Single replacements in a nanobody designed against a bacterial DUF3781 domain-containing protein

Target, a bacterial DUF3781 domain-containing protein: MEHLLKAIIMERLCYTQLVYDRINRKLGLHLSPQEIESFVSDIIKCTDEAHILKKGKNYYISNGTVHIRITINSATYRVITVDKI

Starting nanobody (numbered sequentially, as is the target): QVQLQESGGGLVAAGGSLRLSCAASGNLASFLVVGWYRQAPGKERELVASILIGGTTSYADSVKGRFTISRDNAKNTVYLAMASLKPEDTAVYYCAAAEIRRGIGSLSSPDSYDYWGQGTQVTVSS

The two are predicted to dock like this:
């Protein structure tokens, strides 16, 4: 059964200028904003919907293959941060 | 420790097709990006195509519409399908991969890639 949540997240993802700098700093990368958006979108795309948890005001999208968790506001779909896991 | 092995190169007439394969010894699904580079005699190594972890692809202008990069995570392999080959495509083709690590810059820069294959020769005759 296909789930609508991942499709909604992919459609509505948005970014602030500060989050690009935060993601680069948190992961030690030097990617352009476009590269970061592709990177984040691709990780979400290849993450099983079962690993998307709504907790409080956020979705936590955990991909154990690349050891990355993406945190997204569940009301605005703004990317808040990423973390190594 | 990741090892990459290219195969599928050879001699082909202009207008022909080849499919290159890059087999990985590690978990291909864990790479941020896999790219195909080529180096013709006397020229610098250039990015031909790349594929990100979730399938987003990018191509050099010189190969757009003729080459297709794809990945098969079950077979731990990335492919470069080359069609409408021209003598100018003659080069050694290298597979390269990067995991997420500190210091990765532009994904088009060869310095961002830590793992390289030994290369496979593609020769396109006129």
């Amino acid at each position: 059964m296909e789930h609508l949540l991942k499709a909604i997240i992919m459609e509505r993802l948005c970014y602030t200028q500060l989050v690009y700098d935060r993601i680069n700093r948190k992961l030690g990368l030097h990617l352009s904003p476009q590269e970061i958006e592709s990177f984040v979108s691709d990780i979400i795309k290849c993450t099983d919907e079962a690993h998307i948890l709504k907790k409080g005001k956020n979705y936590y999208i955990s991909n154990g293959t690349v050891h990355i968790r993406i945190t997204i506001n569940s009301a605005t779909y703004r990317v808040i941060t990423v973390d190594k896991i | 420790q990741v090892q990459l092995q290219e195969s599928g190169g050879g001699l082909v007439a202009a207008g022909g097709s080849l499919r290159l394969s890059c087999a990985a010894s590690g978990n291909l699904a864990s790479f941020l990006v896999v790219g195909w580079y080529r180096q013709a005699p006397g020229k610098e190594r250039e990015l031909v195509a790349s594929i990100l972890i979730g399938g987003t692809t990018s191509y050099a202008d010189s190969v757009k519409g003729r080459f297709t990069i794809s990945r098969d995570n079950a077979k731990n392999t990335v492919y470069l399908a080359m069609a409408s080959l021209k003598p100018e495509d003659t080069a050694v083709y290298y597979c390269a991969a990067a995991e997420i690590r500190r210091g990765i810059g532009s994904l088009s820069s060869p310095d961002s890639y830590d793992y390289w294959g030994q290369g496979t020769q593609v020769t396109v005759s006129s």

All structures and effects on binding described here were computed with a model, and none was measured.

(1) The first design carried L32->R in CDR1, and predicted binding was much weaker than for the starting sequence, which remained the incumbent. The binder's L32 had rested against F39, an aromatic residue on a target helix. With arginine there, the model could not place the nanobody reliably, so no new contacts could be read. A charged group is costly to withdraw from water, and it probably made a poor substitute for leucine beside this nonpolar ring.

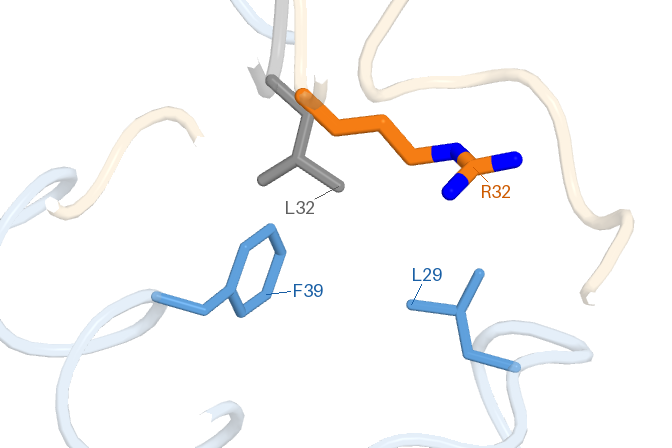
L32->R near target L29 and F39, with the old side chain in gray, the new one in orange and the target's residues in blue. Each close-up shows one of several predicted models, with close polar atoms joined by dashes; some don't hold up in repeat predictions, and the text doesn't count them.

(2) T56->D, in CDR2, gave a large predicted loss. In the incumbent, the binder's T56 had hydrogen-bonded to target D42 through both its backbone and its side chain, whereas the variant had no dependable binding geometry. Threonine's hydroxyl can donate a hydrogen bond to a carboxylate. An ionized aspartate cannot, and it would also bring negative charge up to D42, so a missing donor and repulsion may both have contributed.

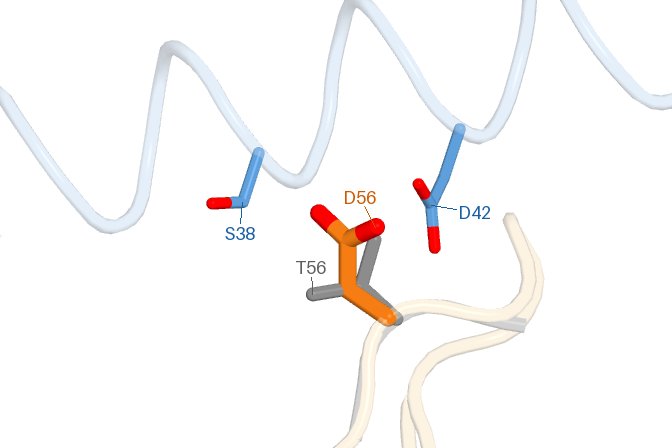
T56->D laid onto the earlier design's pose, with target S38 and D42.

(3) With G105->K in CDR3, the nanobody was predicted to bind better. The binder's glycine had only grazed target H30 and L31, while the lysine lay against H30, in a target loop. Lysine has a long aliphatic stem that can cover a ring while its charged tip stays in water, and this added surface plausibly accounted for the gain. The design became the incumbent.

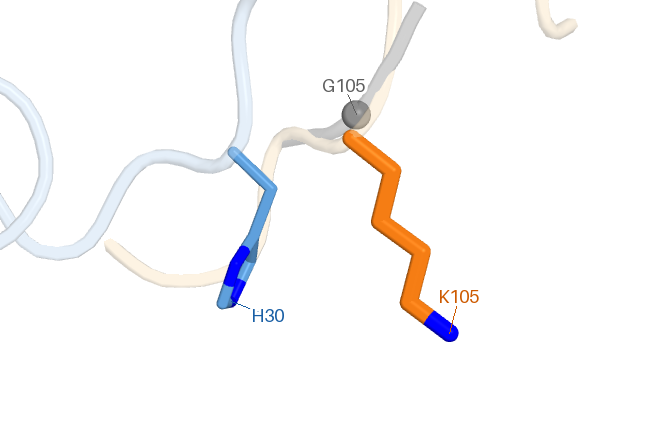
G105->K beside target H30.

(4) Predicted binding was weaker after the CDR3 replacement S109->D, and it was not kept. Neither serine nor aspartate made a lasting contact with the target from this position. Elsewhere in the loop, however, the binder's R102 lost touch with target G28, and its L107 no longer nestled against target E35. The added charge may have shifted CDR3 indirectly, although the contacts did not reveal how.

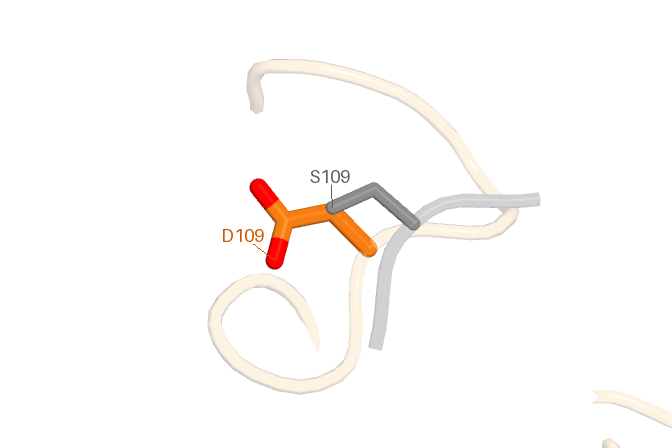
S109->D, with no target residue close enough to be drawn.

(5) The design bearing T56->Y in CDR2 was predicted to bind far worse than the incumbent. Its placement on the target was uncertain, leaving nothing to compare with the hydrogen bonds from the binder's T56 to target D42. Tyrosine also has a hydroxyl, but carries it at the far end of a bulky ring. Taken with the aspartate result, this suggested that the position needed a donor held close to the backbone.

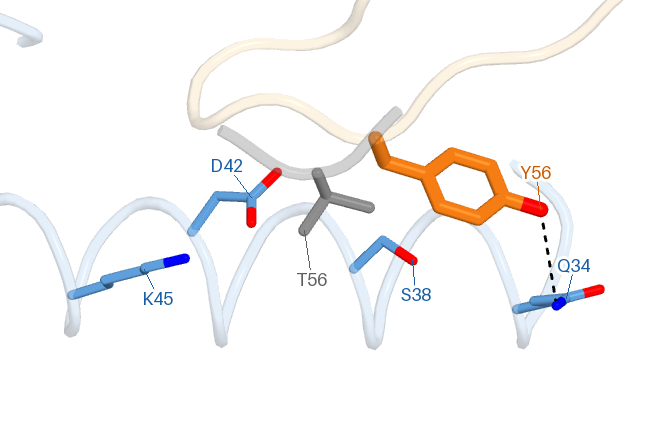
T56->Y with target Q34, S38, D42 and K45.

(6) A large predicted loss followed L32->D in CDR1. As with arginine, the model settled on no trustworthy complex to succeed the one in which the binder's leucine met target F39. Since charges of both signs had now fared badly, on a long side chain and a short one, the likely common cause was the loss of a hydrophobic partner for F39.

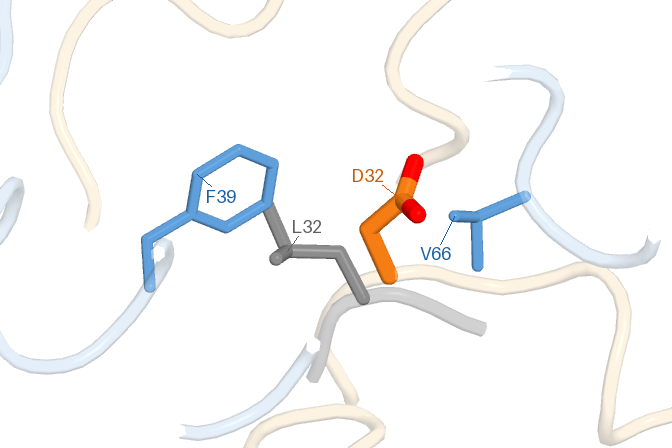
L32->D near target F39 and V66.

(7) I100->L, in CDR3, made predicted binding stronger. The binder's isoleucine had contacted target F39, V66 and I68; the leucine kept F39 and met target L29 in place of the other two. The residues are equally large and similarly hydrophobic, but leucine branches one carbon farther from the backbone. The gain therefore seemed to come from a better fit of shape within this nonpolar patch. This design, containing K105 and L100, took over as the incumbent.

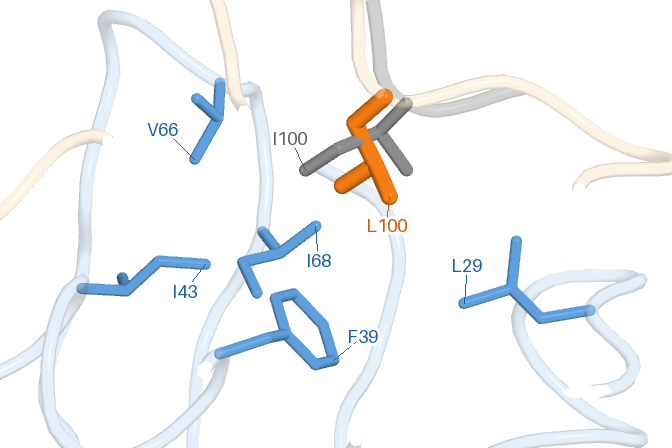
I100->L among target L29, F39, I43, V66 and I68.

(8) The CDR2 replacement I53->S left predicted binding much weaker. The binder's I53 had lain along a target helix, against D42, I43 and C46. Serine gave up that packing and instead hydrogen-bonded to D42 through its backbone and hydroxyl. In CDR3, binder L100 picked up target I68 and binder I104 picked up target L29, while R102 and K105 lost their respective contacts with target G28 and H30. The new polar bonds apparently could not make up for the nonpolar surface that isoleucine had covered.

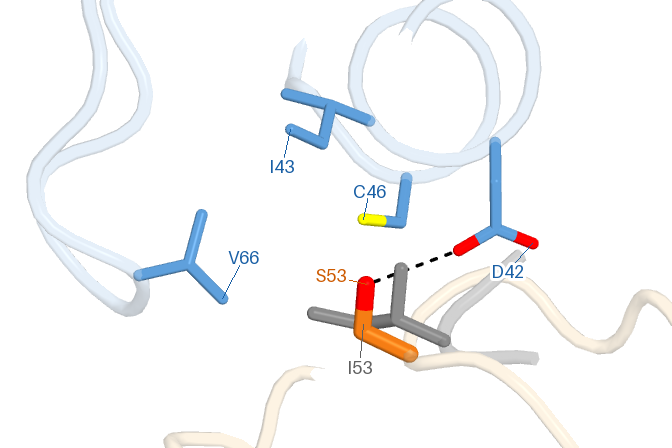
I53->S with target D42, I43, C46 and V66.

(9) L52->P, also in CDR2, produced a large predicted loss. Leucine had touched target S38 and D42, and proline retained only D42. Further along the loop, the backbone of binder G54 lost its hydrogen bonds to target D42 and K45, and that of G55 lost its bond to D42. Binder L100 gained a contact with target I68. Proline restricts the backbone and lacks an amide hydrogen, so it probably distorted the turn that presented these glycines to the target.

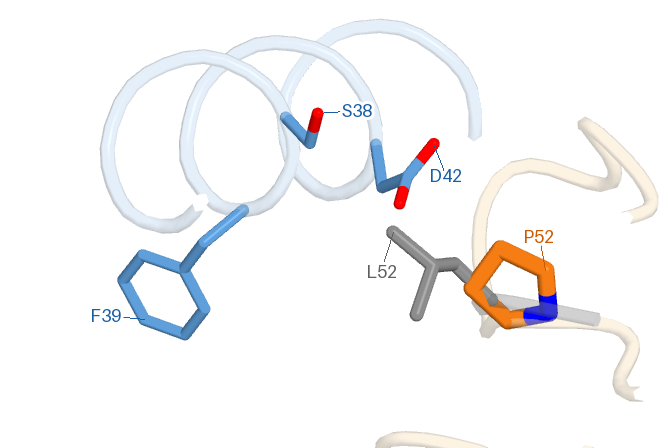
L52->P with target S38, F39 and D42.

(10) With G54->R in CDR2, the nanobody was predicted to bind far worse. The binder's G54 had approached the helix closely enough to form backbone hydrogen bonds with target D42 and K45, but the arginine variant could not be positioned with any certainty. Although arginine can pair with aspartate, there may have been no room for it here, or the turn may have required backbone angles that glycine adopts most easily.

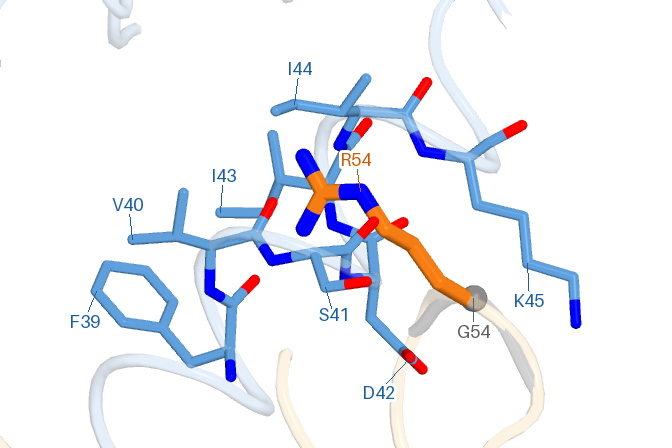
G54->R laid onto the earlier design's pose, with the target stretch from F39 to K45.

(11) Predicted binding fell sharply with T56->V in CDR2. The binder's valine still touched target D42, but threonine's side-chain and backbone hydrogen bonds were both gone; binder L100 again gained target I68. Valine is nearly the same shape as threonine, with a methyl in place of the hydroxyl, which made this the cleanest test of the position. Like the aspartate and tyrosine results, it pointed to the importance of a well-placed donor for D42.

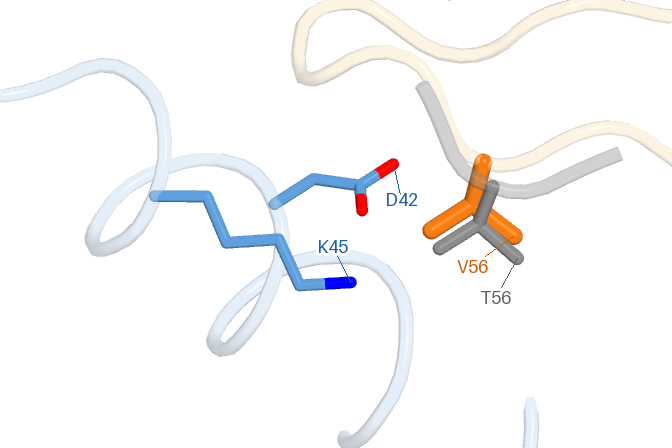
T56->V with target D42 and K45.

(12) R102->L in CDR3 gave a predicted loss, and arginine was retained. The binder's R102 had rested against target G28, with its positive charge near target K84. Leucine preserved the G28 contact and removed the pairing of like charges, so the contacts did not explain the result. One possibility was that this site, near the target's charged R25, K26 and K84, was too exposed to water to suit a hydrophobic side chain.

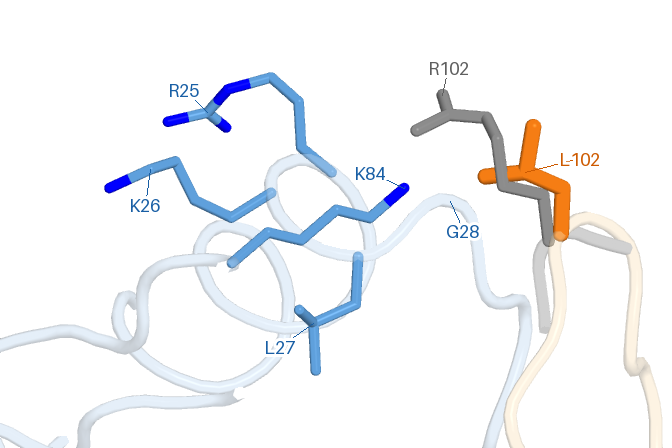
R102->L with target R25, K26, L27, G28 and K84.

(13) The design with L107->I in CDR3 was predicted to bind much worse. The binder's leucine had contacted target L31 and E35 and made a backbone hydrogen bond to E35, whereas isoleucine kept only L31. Binder L100 exchanged target L29 for L27, and target G28 lost both its contact with binder R102 and its backbone pairing with binder G103. Binder L32 and I53 each gained target V66. Branching next to the backbone may have forced CDR3 into a less favorable position, the reverse of the change at binder position 100.

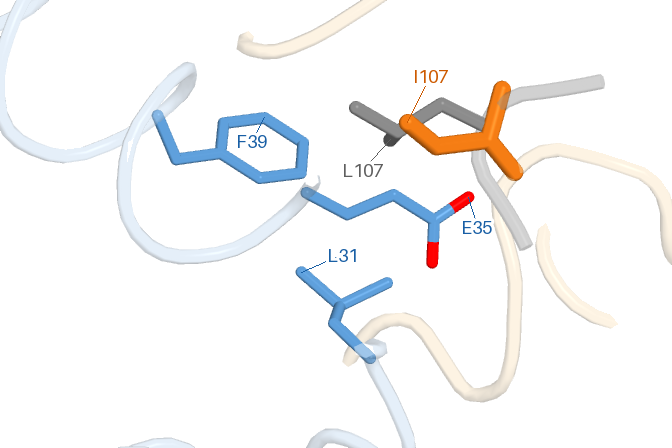
L107->I with target L31, E35 and F39.

(14) L32->W in CDR1 left predicted binding essentially unchanged, and the incumbent stood. Tryptophan lay against target F39 as leucine had. Binder I53 traded its packing against target D42 and C46 for a backbone hydrogen bond to D42, binder T56 came into closer contact with D42, and binder L107 lost target L31. Set beside the arginine and aspartate results, this suggested that position 32 needed hydrophobic character and could accept extra bulk, though without a net benefit.

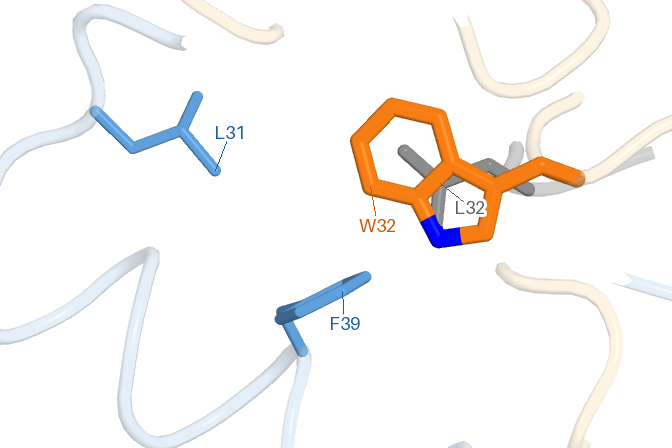
L32->W with target L31 and F39.

(15) Shortening a CDR2 side chain by I53->V caused a large predicted loss. Of the binder isoleucine's partners, target D42, I43 and C46, valine reached only C46. Binder L32 gained target V66, L100 moved from target L29 to I68, I104 gained target L29, and R102 lost target G28. Valine is only one carbon smaller and is still nonpolar, so this result and the serine result together implied that the side chain needed enough length to fill the site.

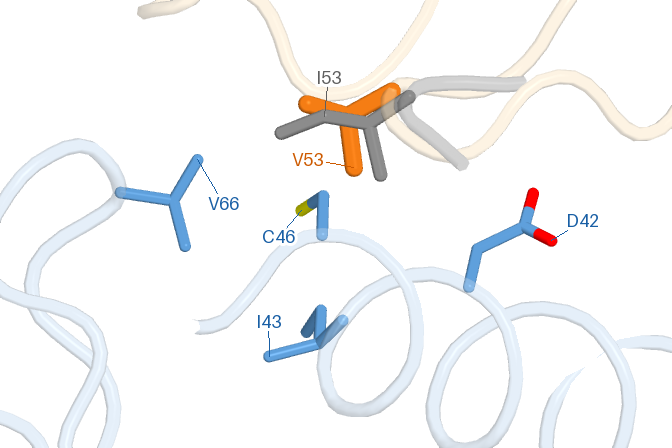
I53->V with target D42, I43, C46 and V66.

(16) For L107->F in CDR3, predicted binding was stronger. The binder's phenylalanine preserved leucine's contacts with target L31 and E35, including the backbone hydrogen bond to E35, and also reached target F39. Like leucine, and unlike isoleucine, it is unbranched at the carbon next to the backbone. It probably let the loop keep its shape while the larger ring covered more nonpolar surface. This design became the incumbent.

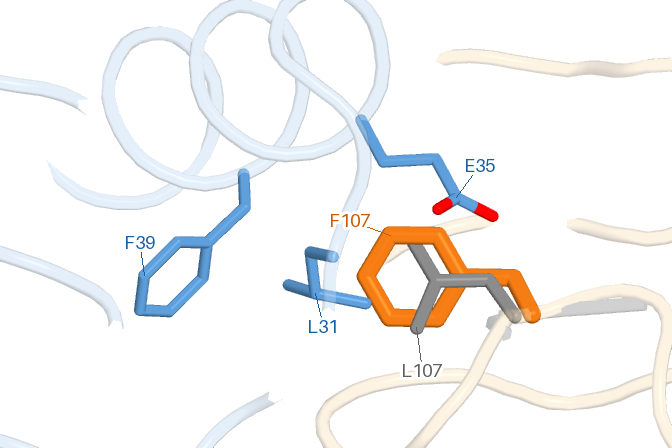
L107->F with target L31, E35 and F39.

The best design overall combined G105->K, I100->L and L107->F, all in CDR3. It was predicted to bind far better than the starting nanobody, and its interface was modelled with confidence.

Final sequence: QVQLQESGGGLVAAGGSLRLSCAASGNLASFLVVGWYRQAPGKERELVASILIGGTTSYADSVKGRFTISRDNAKNTVYLAMASLKPEDTAVYYCAAAELRRGIKSFSSPDSYDYWGQGTQVTVSS

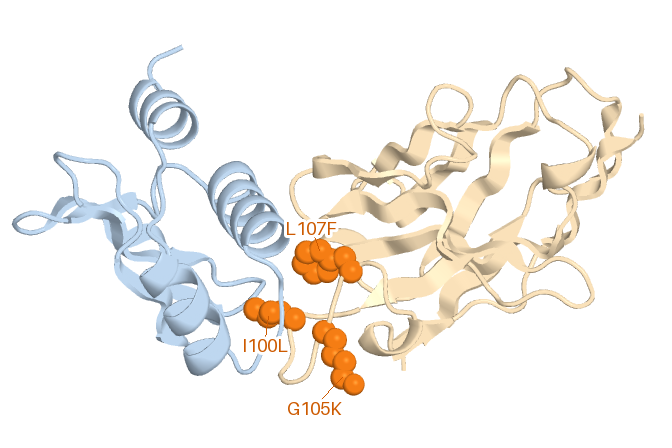
The whole final complex, with the target in pale blue, the binder in pale orange and the side chains that differ from the start as orange spheres.

The predictions favored a binder that combined hydrophobic cover of the target's F39 region with precise hydrogen bonding to its D42. Around F39, the preferred binder residues were leucine or tryptophan at position 32, leucine at 100, which in the final model also met target L29 and V66, and phenylalanine at 107, which also met target L31 and E35. Around D42, the predictions favored leaving CDR2 intact: leucine at 52, a full-length isoleucine at 53 reaching target C46, glycines at 54 and 55 bonding through the backbone (only 54 was tested), and the short hydroxyl donor of threonine at 56. Along the target loop, binder G103 and I104 paired backbone to backbone with G28 and H30, flanked by the long, charged side chains preferred at 102 and 105, while binder S106 hydrogen-bonded to target E35.

The changes to avoid, by the same predictions, were charge at binder position 32, proline at 52, a smaller residue at 53, a bulky one at 54, loss or displacement of the hydroxyl at 56, leucine at 102, branching next to the backbone at 107, and aspartate at 109.